Mutating a nanobody against glutaredoxin 1

The target is glutaredoxin 1 from Pseudomonadota: MKVIRWILGRLIILLDFMFSPKPILRDKTSQDLVNTITNRYKLYQYYACPFCVKVRRFLRKESINIEFIDAKDEFHKKDLTQNGGMLKVPCLRVGSKKNQVKWIYESNEIINFISKEIKSI

The starting nanobody, numbered sequentially along its chain, is: EVQLVESGGGLVQPGGSLRLSCAASGFNFDENNISWVRQAPGKGLEWVATILAPENETDYVDSVKGRFTISRDNAKKSLYLQMNSLRAEDTAVYYCAKLILLRTGIEVAYRGQGTLVTVSS

Backbone model:
Amino acid sequence: MKVIRWILGRLIILLDFMFSPKPILRDKTSQDLVNTITNRYKLYQYYACPFCVKVRRFLRKESINIEFIDAKDEFHKKDLTQNGGMLKVPCLRVGSKKNQVKWIYESNEIINFISKEIKSI
Amino acid sequence: EVQLVESGGGLVQPGGSLRLSCAASGFNFDENNISWVRQAPGKGLEWVATILAPENETDYVDSVKGRFTISRDNAKKSLYLQMNSLRAEDTAVYYCAKLILLRTGIEVAYRGQGTLVTVSS
């Protein structure tokens, strides 16, 4: 099963590369405000996870550059489990202050949250 | 009914300081990003500064960085703009505003009547 999942993961990555979405172009002020909002975001993810790819494609399309956190790394795995509440990706970490951090699971919920946040600047 | 009421404008000499205030009501102020925009005589609206909710992260247009400070008091539902080292080009009507990101760029969803700042010898 692990070999089959690995092969499917490589196929997903290949298809994502071949059909990469075109990023939106914004004027400088608009992009600066988007960046200010999204600088608070970190995405815990696995590179070949289909739901993580879905989120990364949305981010690319919307010209959003955020830190990607590899949830297979033991330190980040522990951080996600203990602070986020469960070892599940994709997970969006929102915030910079420890007691005000939000953890948002599920790819569709992540996309909807980011869309709402950048629309209502 | 959303209300934003600006105050604190006036006449100052170059190098002087002013503190603008904005009283907000009719929406959940604590959960919303709020901005200052300005309109110089004969010019369009220019974005000045934004403060994000809930962490109070800030961003400024390059021309006012290091001179202006945006802040908020959620208990008083008030937004502030401390303006130091004022220059003649800062002369404008200043508006407290809620912004929205459209495909054509940033638009003002709500604003107040504005407060006039005149920087003149």

All structures and binding effects described here are computed predictions, not measurements.

The first mutant changes the nanobody's alanine 53 to glutamine in CDR2 and leucine 101 to valine in CDR3. The pair is predicted to be tolerated but brings no gain, so the starting design remains the reference, the best design so far and the parent of each new mutant. Position 53 hydrogen-bonds to target Arg40 through its backbone, which either residue can supply. Val101 likewise keeps a backbone bond to target Lys119, while trading packing against Ile118 and Lys119 for Ser30 and Leu33.

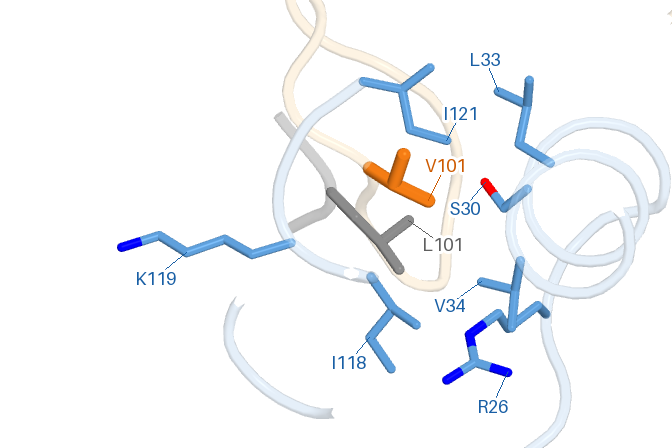
Leucine 101 to valine, with the old side chain in gray, the new one in orange, and target residues including Leu33, Ile118 and Lys119 in blue. Here and below, any dashes link polar atoms that lie close in one sampled model; only those that persist from model to model count as bonds in the text.

Changing leucine 99 to tyrosine and isoleucine 106 to leucine, both in CDR3, is predicted to be severely damaging. In the reference, Leu99 forms a backbone hydrogen bond with target Ile121, and Ile106 rests on the target helix at Thr29, Ser30 and Leu33. The mutant cannot be placed reliably on the target, so its contacts offer no explanation.

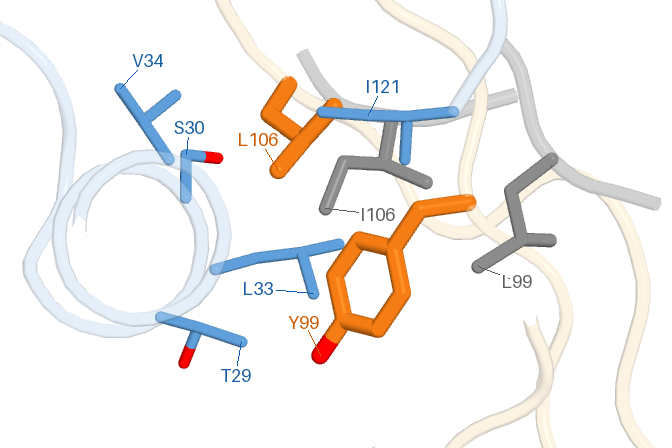
Leucine 99 to tyrosine and isoleucine 106 to leucine, with target Thr29, Ser30, Leu33 and Ile121.

Mutating proline 54 to alanine in CDR2 outperforms the reference in silico, and Ala54 is carried forward. Proline only grazes target Arg40, whereas alanine packs against it. The nanobody's Asn33 gains hydrogen bonds to the target backbone at Ser120 and Ile121, and its Glu55 exchanges a salt bridge with Arg40 for a bond to the backbone of Ser96. Removing the rigid proline ring may let the loop settle more comfortably.

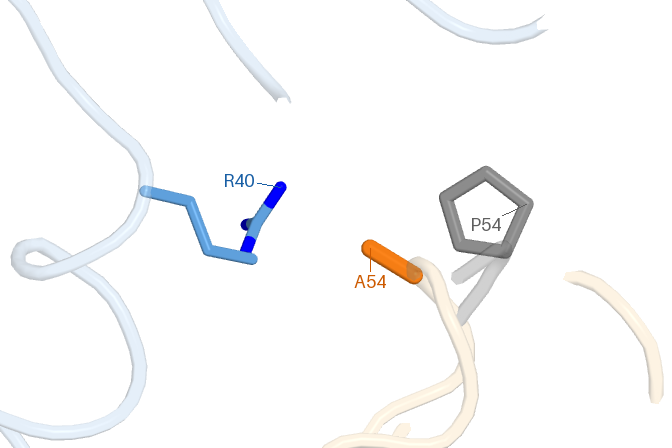
Proline 54 to alanine, beside target Arg40.

Next, glutamate 55 to glutamine in CDR2 underperforms in silico by a wide margin. Glu55 lies against the target loop from Gly95 to Lys97, hydrogen-bonding to Ser96 and Lys97. Gln55 gives up these contacts and touches target Gln100 instead. Since the two side chains are nearly the same size, the loop probably favors a charged carboxylate, whose oxygens both accept hydrogen bonds.

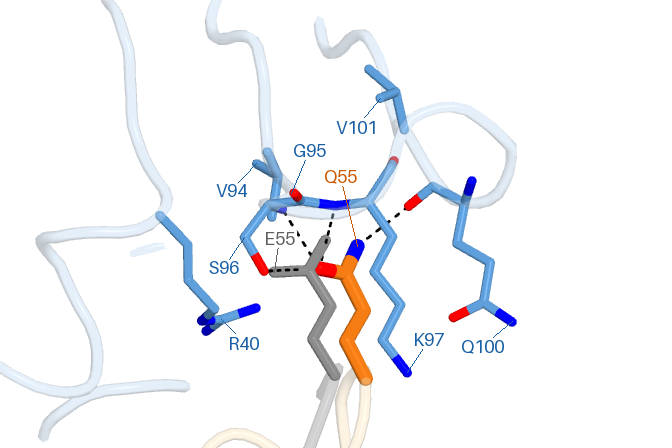
Glutamate 55 to glutamine, with target Gly95, Ser96, Lys97 and Gln100.

A mutant combining leucine 52 to isoleucine in CDR2 with leucine 99 to asparagine is predicted to be highly damaging. Ile52 still contacts target Thr36 and Ile37 and adds Arg40, while Asn99 hydrogen-bonds to target Ser120, which leucine only brushes. However, the nanobody shifts on the target, and its Asn33 loses hold of Ser120 and Ile121. New local contacts apparently do not make up for that rearrangement, which either mutation could cause.

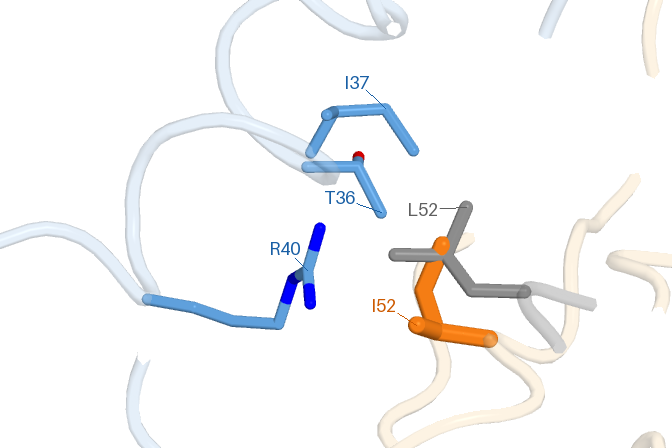
Leucine 52 to isoleucine, with target Thr36, Ile37 and Arg40.

With alanine 54 to phenylalanine and glutamate 107 to alanine, the design underperforms in silico. The phenyl ring extends beyond target Arg40 to Val94 and Gly95, but the neighboring nanobody residue Glu55 loses its packing and backbone bond with target Lys97. A bulky ring may disturb that grip. Position 107 in CDR3 has no lasting target contact in either form, although an effect of its lost charge cannot be excluded.

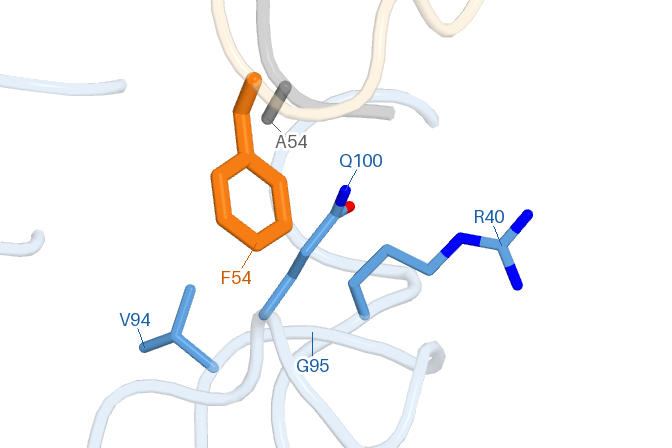
Alanine 54 to phenylalanine, with target Arg40, Val94 and Gly95.

On its own, leucine 99 to aspartate is predicted to be severely damaging. Leu99 makes only glancing contact with target Ser120 and Ile121, yet the mutant has no dependable binding pose. Such light contacts do not explain so large an effect. With tyrosine and asparagine also appearing in poor mutants, one inference is that leucine helps maintain the shape of CDR3.

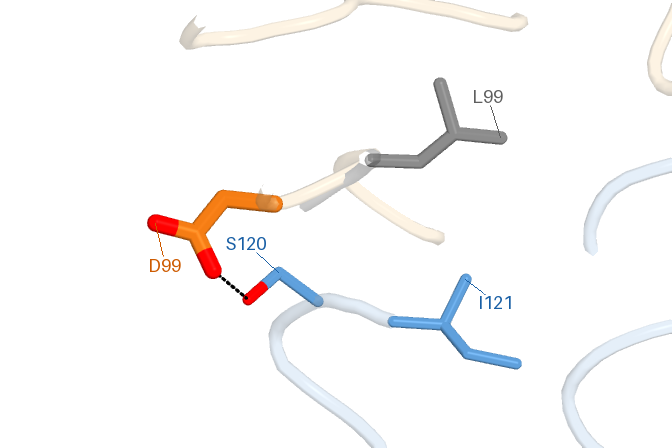
Leucine 99 to aspartate, with target Ser120 and Ile121.

The single mutation isoleucine 106 to leucine is predicted to be tolerated, leaving the reference unchanged. The side chain moves its packing along the target helix, from Thr29 and Ser30 to Leu33, a reasonable partner for a nonpolar group. This result points to Tyr99 as the likely source of trouble in the earlier mutant that also carries Leu106.

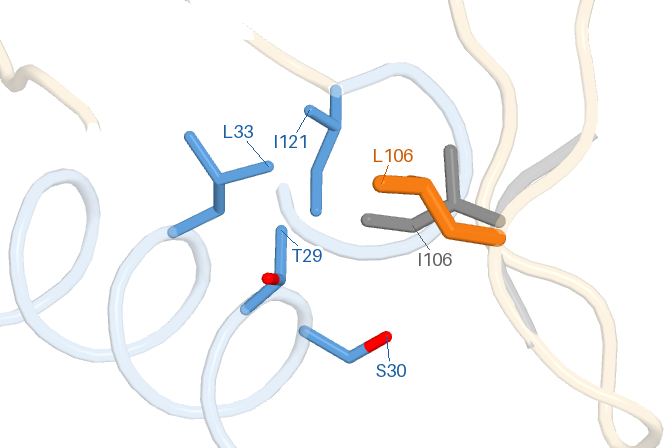
Isoleucine 106 to leucine, with target Thr29, Ser30 and Leu33.

Glutamate 57 to proline in CDR2, together with isoleucine 106 to proline, performs about as well as the reference in silico, and neither is kept. Pro57 retains only a trace of glutamate's contact with target Arg40, and Pro106 sits on target Leu33 instead of Thr29 and Ser30. The nanobody's Leu99 and Leu101 gain packing while its Asn33 loses hydrogen bonds, changes that may offset each other. A negative charge at 57 appears dispensable.

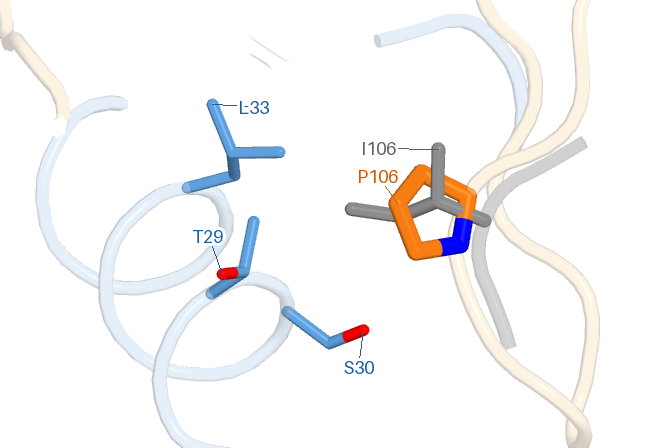
Isoleucine 106 to proline, with target Thr29, Ser30 and Leu33.

Another mutant carries threonine 50 to tryptophan in CDR2 and isoleucine 100 to glutamate in CDR3. It strongly underperforms in silico. Where Thr50 touches only target Leu33, Trp50 also reaches Thr36, Ile37 and Ile121. Meanwhile, the nanobody's Leu52 loses its packing on Thr36 and Ile37, suggesting that the large ring displaces it. Glu100, like isoleucine, hardly meets target Lys119 and Ile121, but its charge could contribute to the loss.

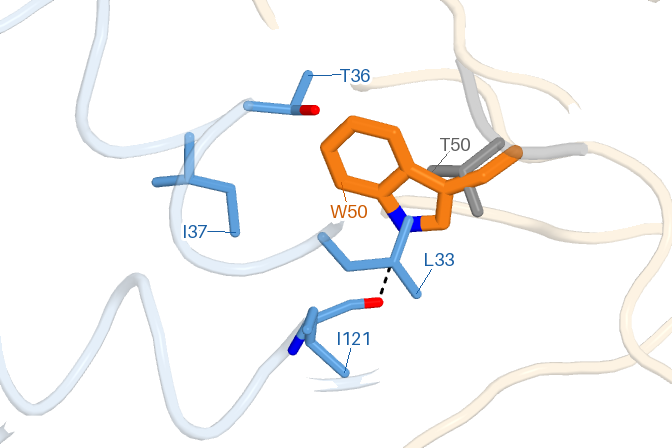
Threonine 50 to tryptophan, with target Leu33, Thr36, Ile37 and Ile121.

Pairing threonine 50 to valine with glutamate 55 to lysine is predicted to be very damaging. Val50 no longer holds contact with target Leu33. Lys55 leaves target Gly95, Ser96 and Lys97 for Gln100, much as glutamine does. Lysine cannot accept the hydrogen bonds that glutamate does and may be repelled by Lys97, which makes it a plausible cause, though the valine's share is unknown.

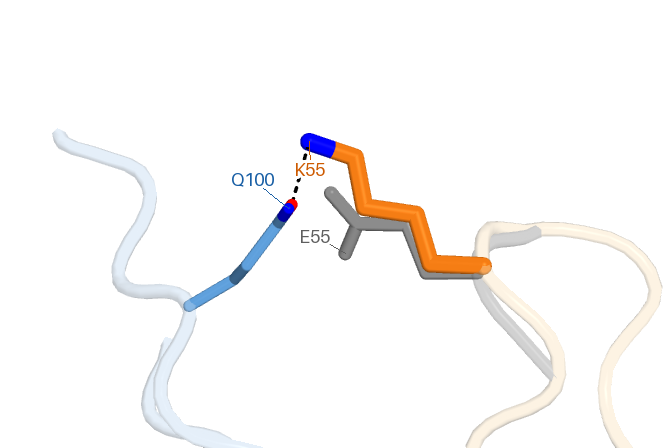
Glutamate 55 to lysine near target Gln100, with the old nanobody laid onto the new pose.

Changing aspartate 59 to asparagine in CDR2 and isoleucine 106 to valine is predicted to be advantageous, and this mutant becomes the reference. Asp59 hydrogen-bonds to target Thr36 but lies close to the similarly charged target Asp32. Asparagine keeps the bond and the packing without that repulsion. The smaller Val106 leaves target Thr29, nestles against Ser30, Leu33 and Ile121, and bonds to Ser30 through its backbone. Either mutation, or both, could account for the gain.

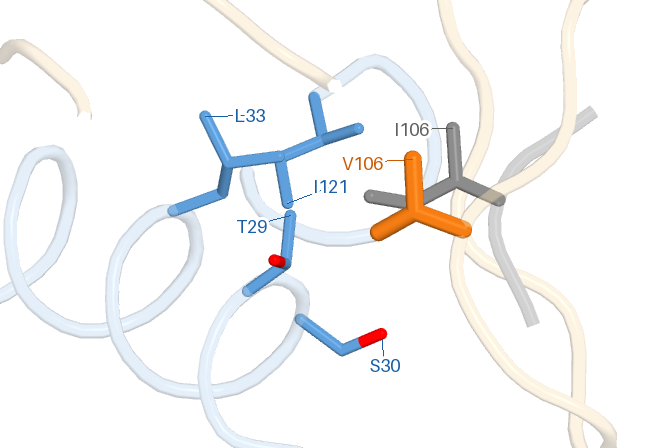
Isoleucine 106 to valine, with target Thr29, Ser30, Leu33 and Ile121.

Glutamate 55 to leucine, combined with arginine 103 to tyrosine in CDR3, underperforms heavily in silico. Leu55 touches target Arg40, Ser96 and Lys97, but its hydrocarbon side chain cannot reproduce glutamate's hydrogen bonds. Arg103 forms a salt bridge with target Glu62, whereas Tyr103 finds no stable partner. The loss of polar contacts at both sites may contribute.

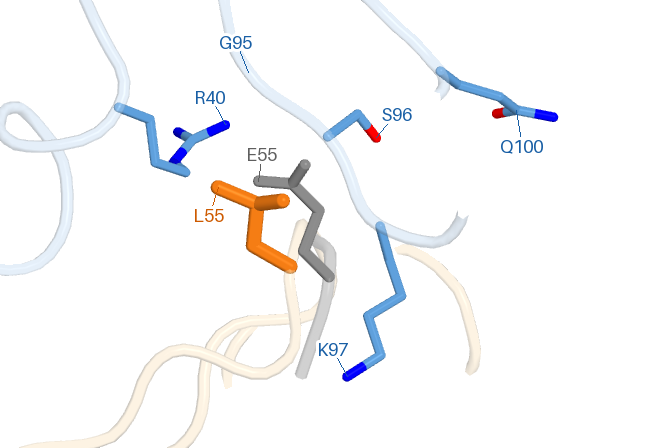
Glutamate 55 to leucine, with target Arg40, Ser96 and Lys97.

The mutant with glutamate 57 to valine and alanine 109 to glutamate outperforms the reference in silico and replaces it. Val57 lies against target Arg40 as glutamate does, and position 109 in CDR3 has no persistent target contact before or after. The nanobody's Glu55 gains a hydrogen bond to target Ser96 and loses the one from its own backbone to Lys97. These small changes do not clearly explain the improvement or assign it to either mutation.

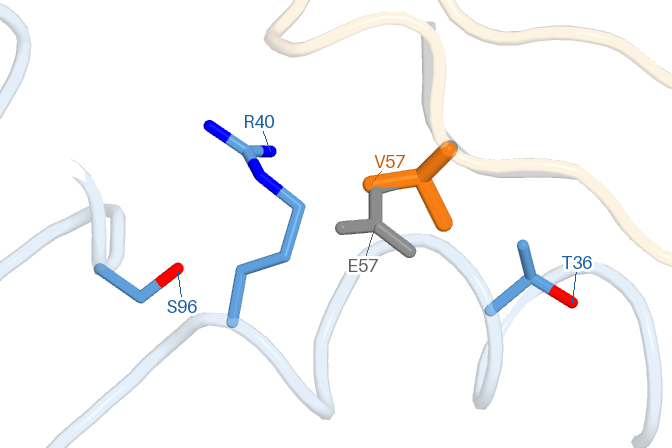
Glutamate 57 to valine, with target Thr36, Arg40 and Ser96.

Mutating valine 57 to alanine and asparagine 59 to aspartate is predicted to be strongly damaging. Ala57 loses contact with target Arg40, presumably because it is too short. Asp59 keeps the hydrogen bond and packing with target Thr36 but restores a negative charge at a position earlier seen near target Asp32. Lost packing and renewed repulsion are both possible causes.

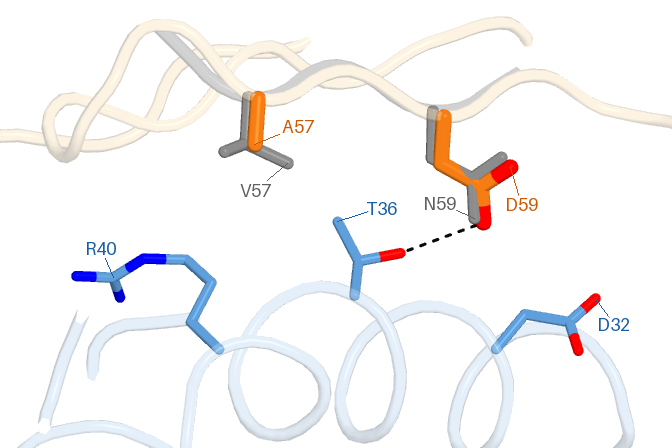
Valine 57 to alanine and asparagine 59 to aspartate, with target Asp32, Thr36 and Arg40.

The best design overall carries proline 54 to alanine, glutamate 57 to valine, aspartate 59 to asparagine, isoleucine 106 to valine and alanine 109 to glutamate. It far outperforms the starting nanobody in silico, and its interface is modelled with confidence.

Its sequence is: EVQLVESGGGLVQPGGSLRLSCAASGFNFDENNISWVRQAPGKGLEWVATILAAENVTNYVDSVKGRFTISRDNAKKSLYLQMNSLRAEDTAVYYCAKLILLRTGVEVEYRGQGTLVTVSS

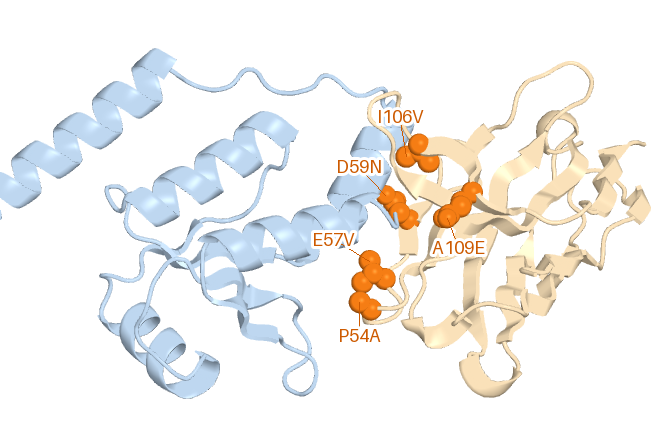
The whole final complex, with the target in pale blue, the nanobody in pale orange, and side chains that differ from the start as orange spheres.

Against this target, the predictions favor a binder that covers the helix bearing Leu33, Thr36 and Ile37 with largely nonpolar surface, supplied here by framework Trp47 and by Thr50, Leu52 and Val106. Position 106 accommodates several nonpolar residues, while a neutral hydrogen-bonding side chain seems to suit 59, beside target Asp32 and Thr36. The target's C-terminal stretch is held by hydrogen bonds from the binder's Asn33 and by the backbone and aliphatic side chain of residue 101. The binder's Asp62 and Arg103 add salt bridges to target Lys28 and Glu62, respectively.

The clearest predicted preferences are for glutamate at 55, bonding to the target loop at Ser96 and Lys97, and for leucine at 99, despite its slight contact. Near target Arg40, the models favor alanine over proline at 54, and valine appears to suit 57. They argue against replacing Glu55 or Leu99 and, less certainly because the evidence comes from paired mutations, against large aromatic rings at 50 or 54, alanine at 57, an acid at 59 and the loss of Arg103.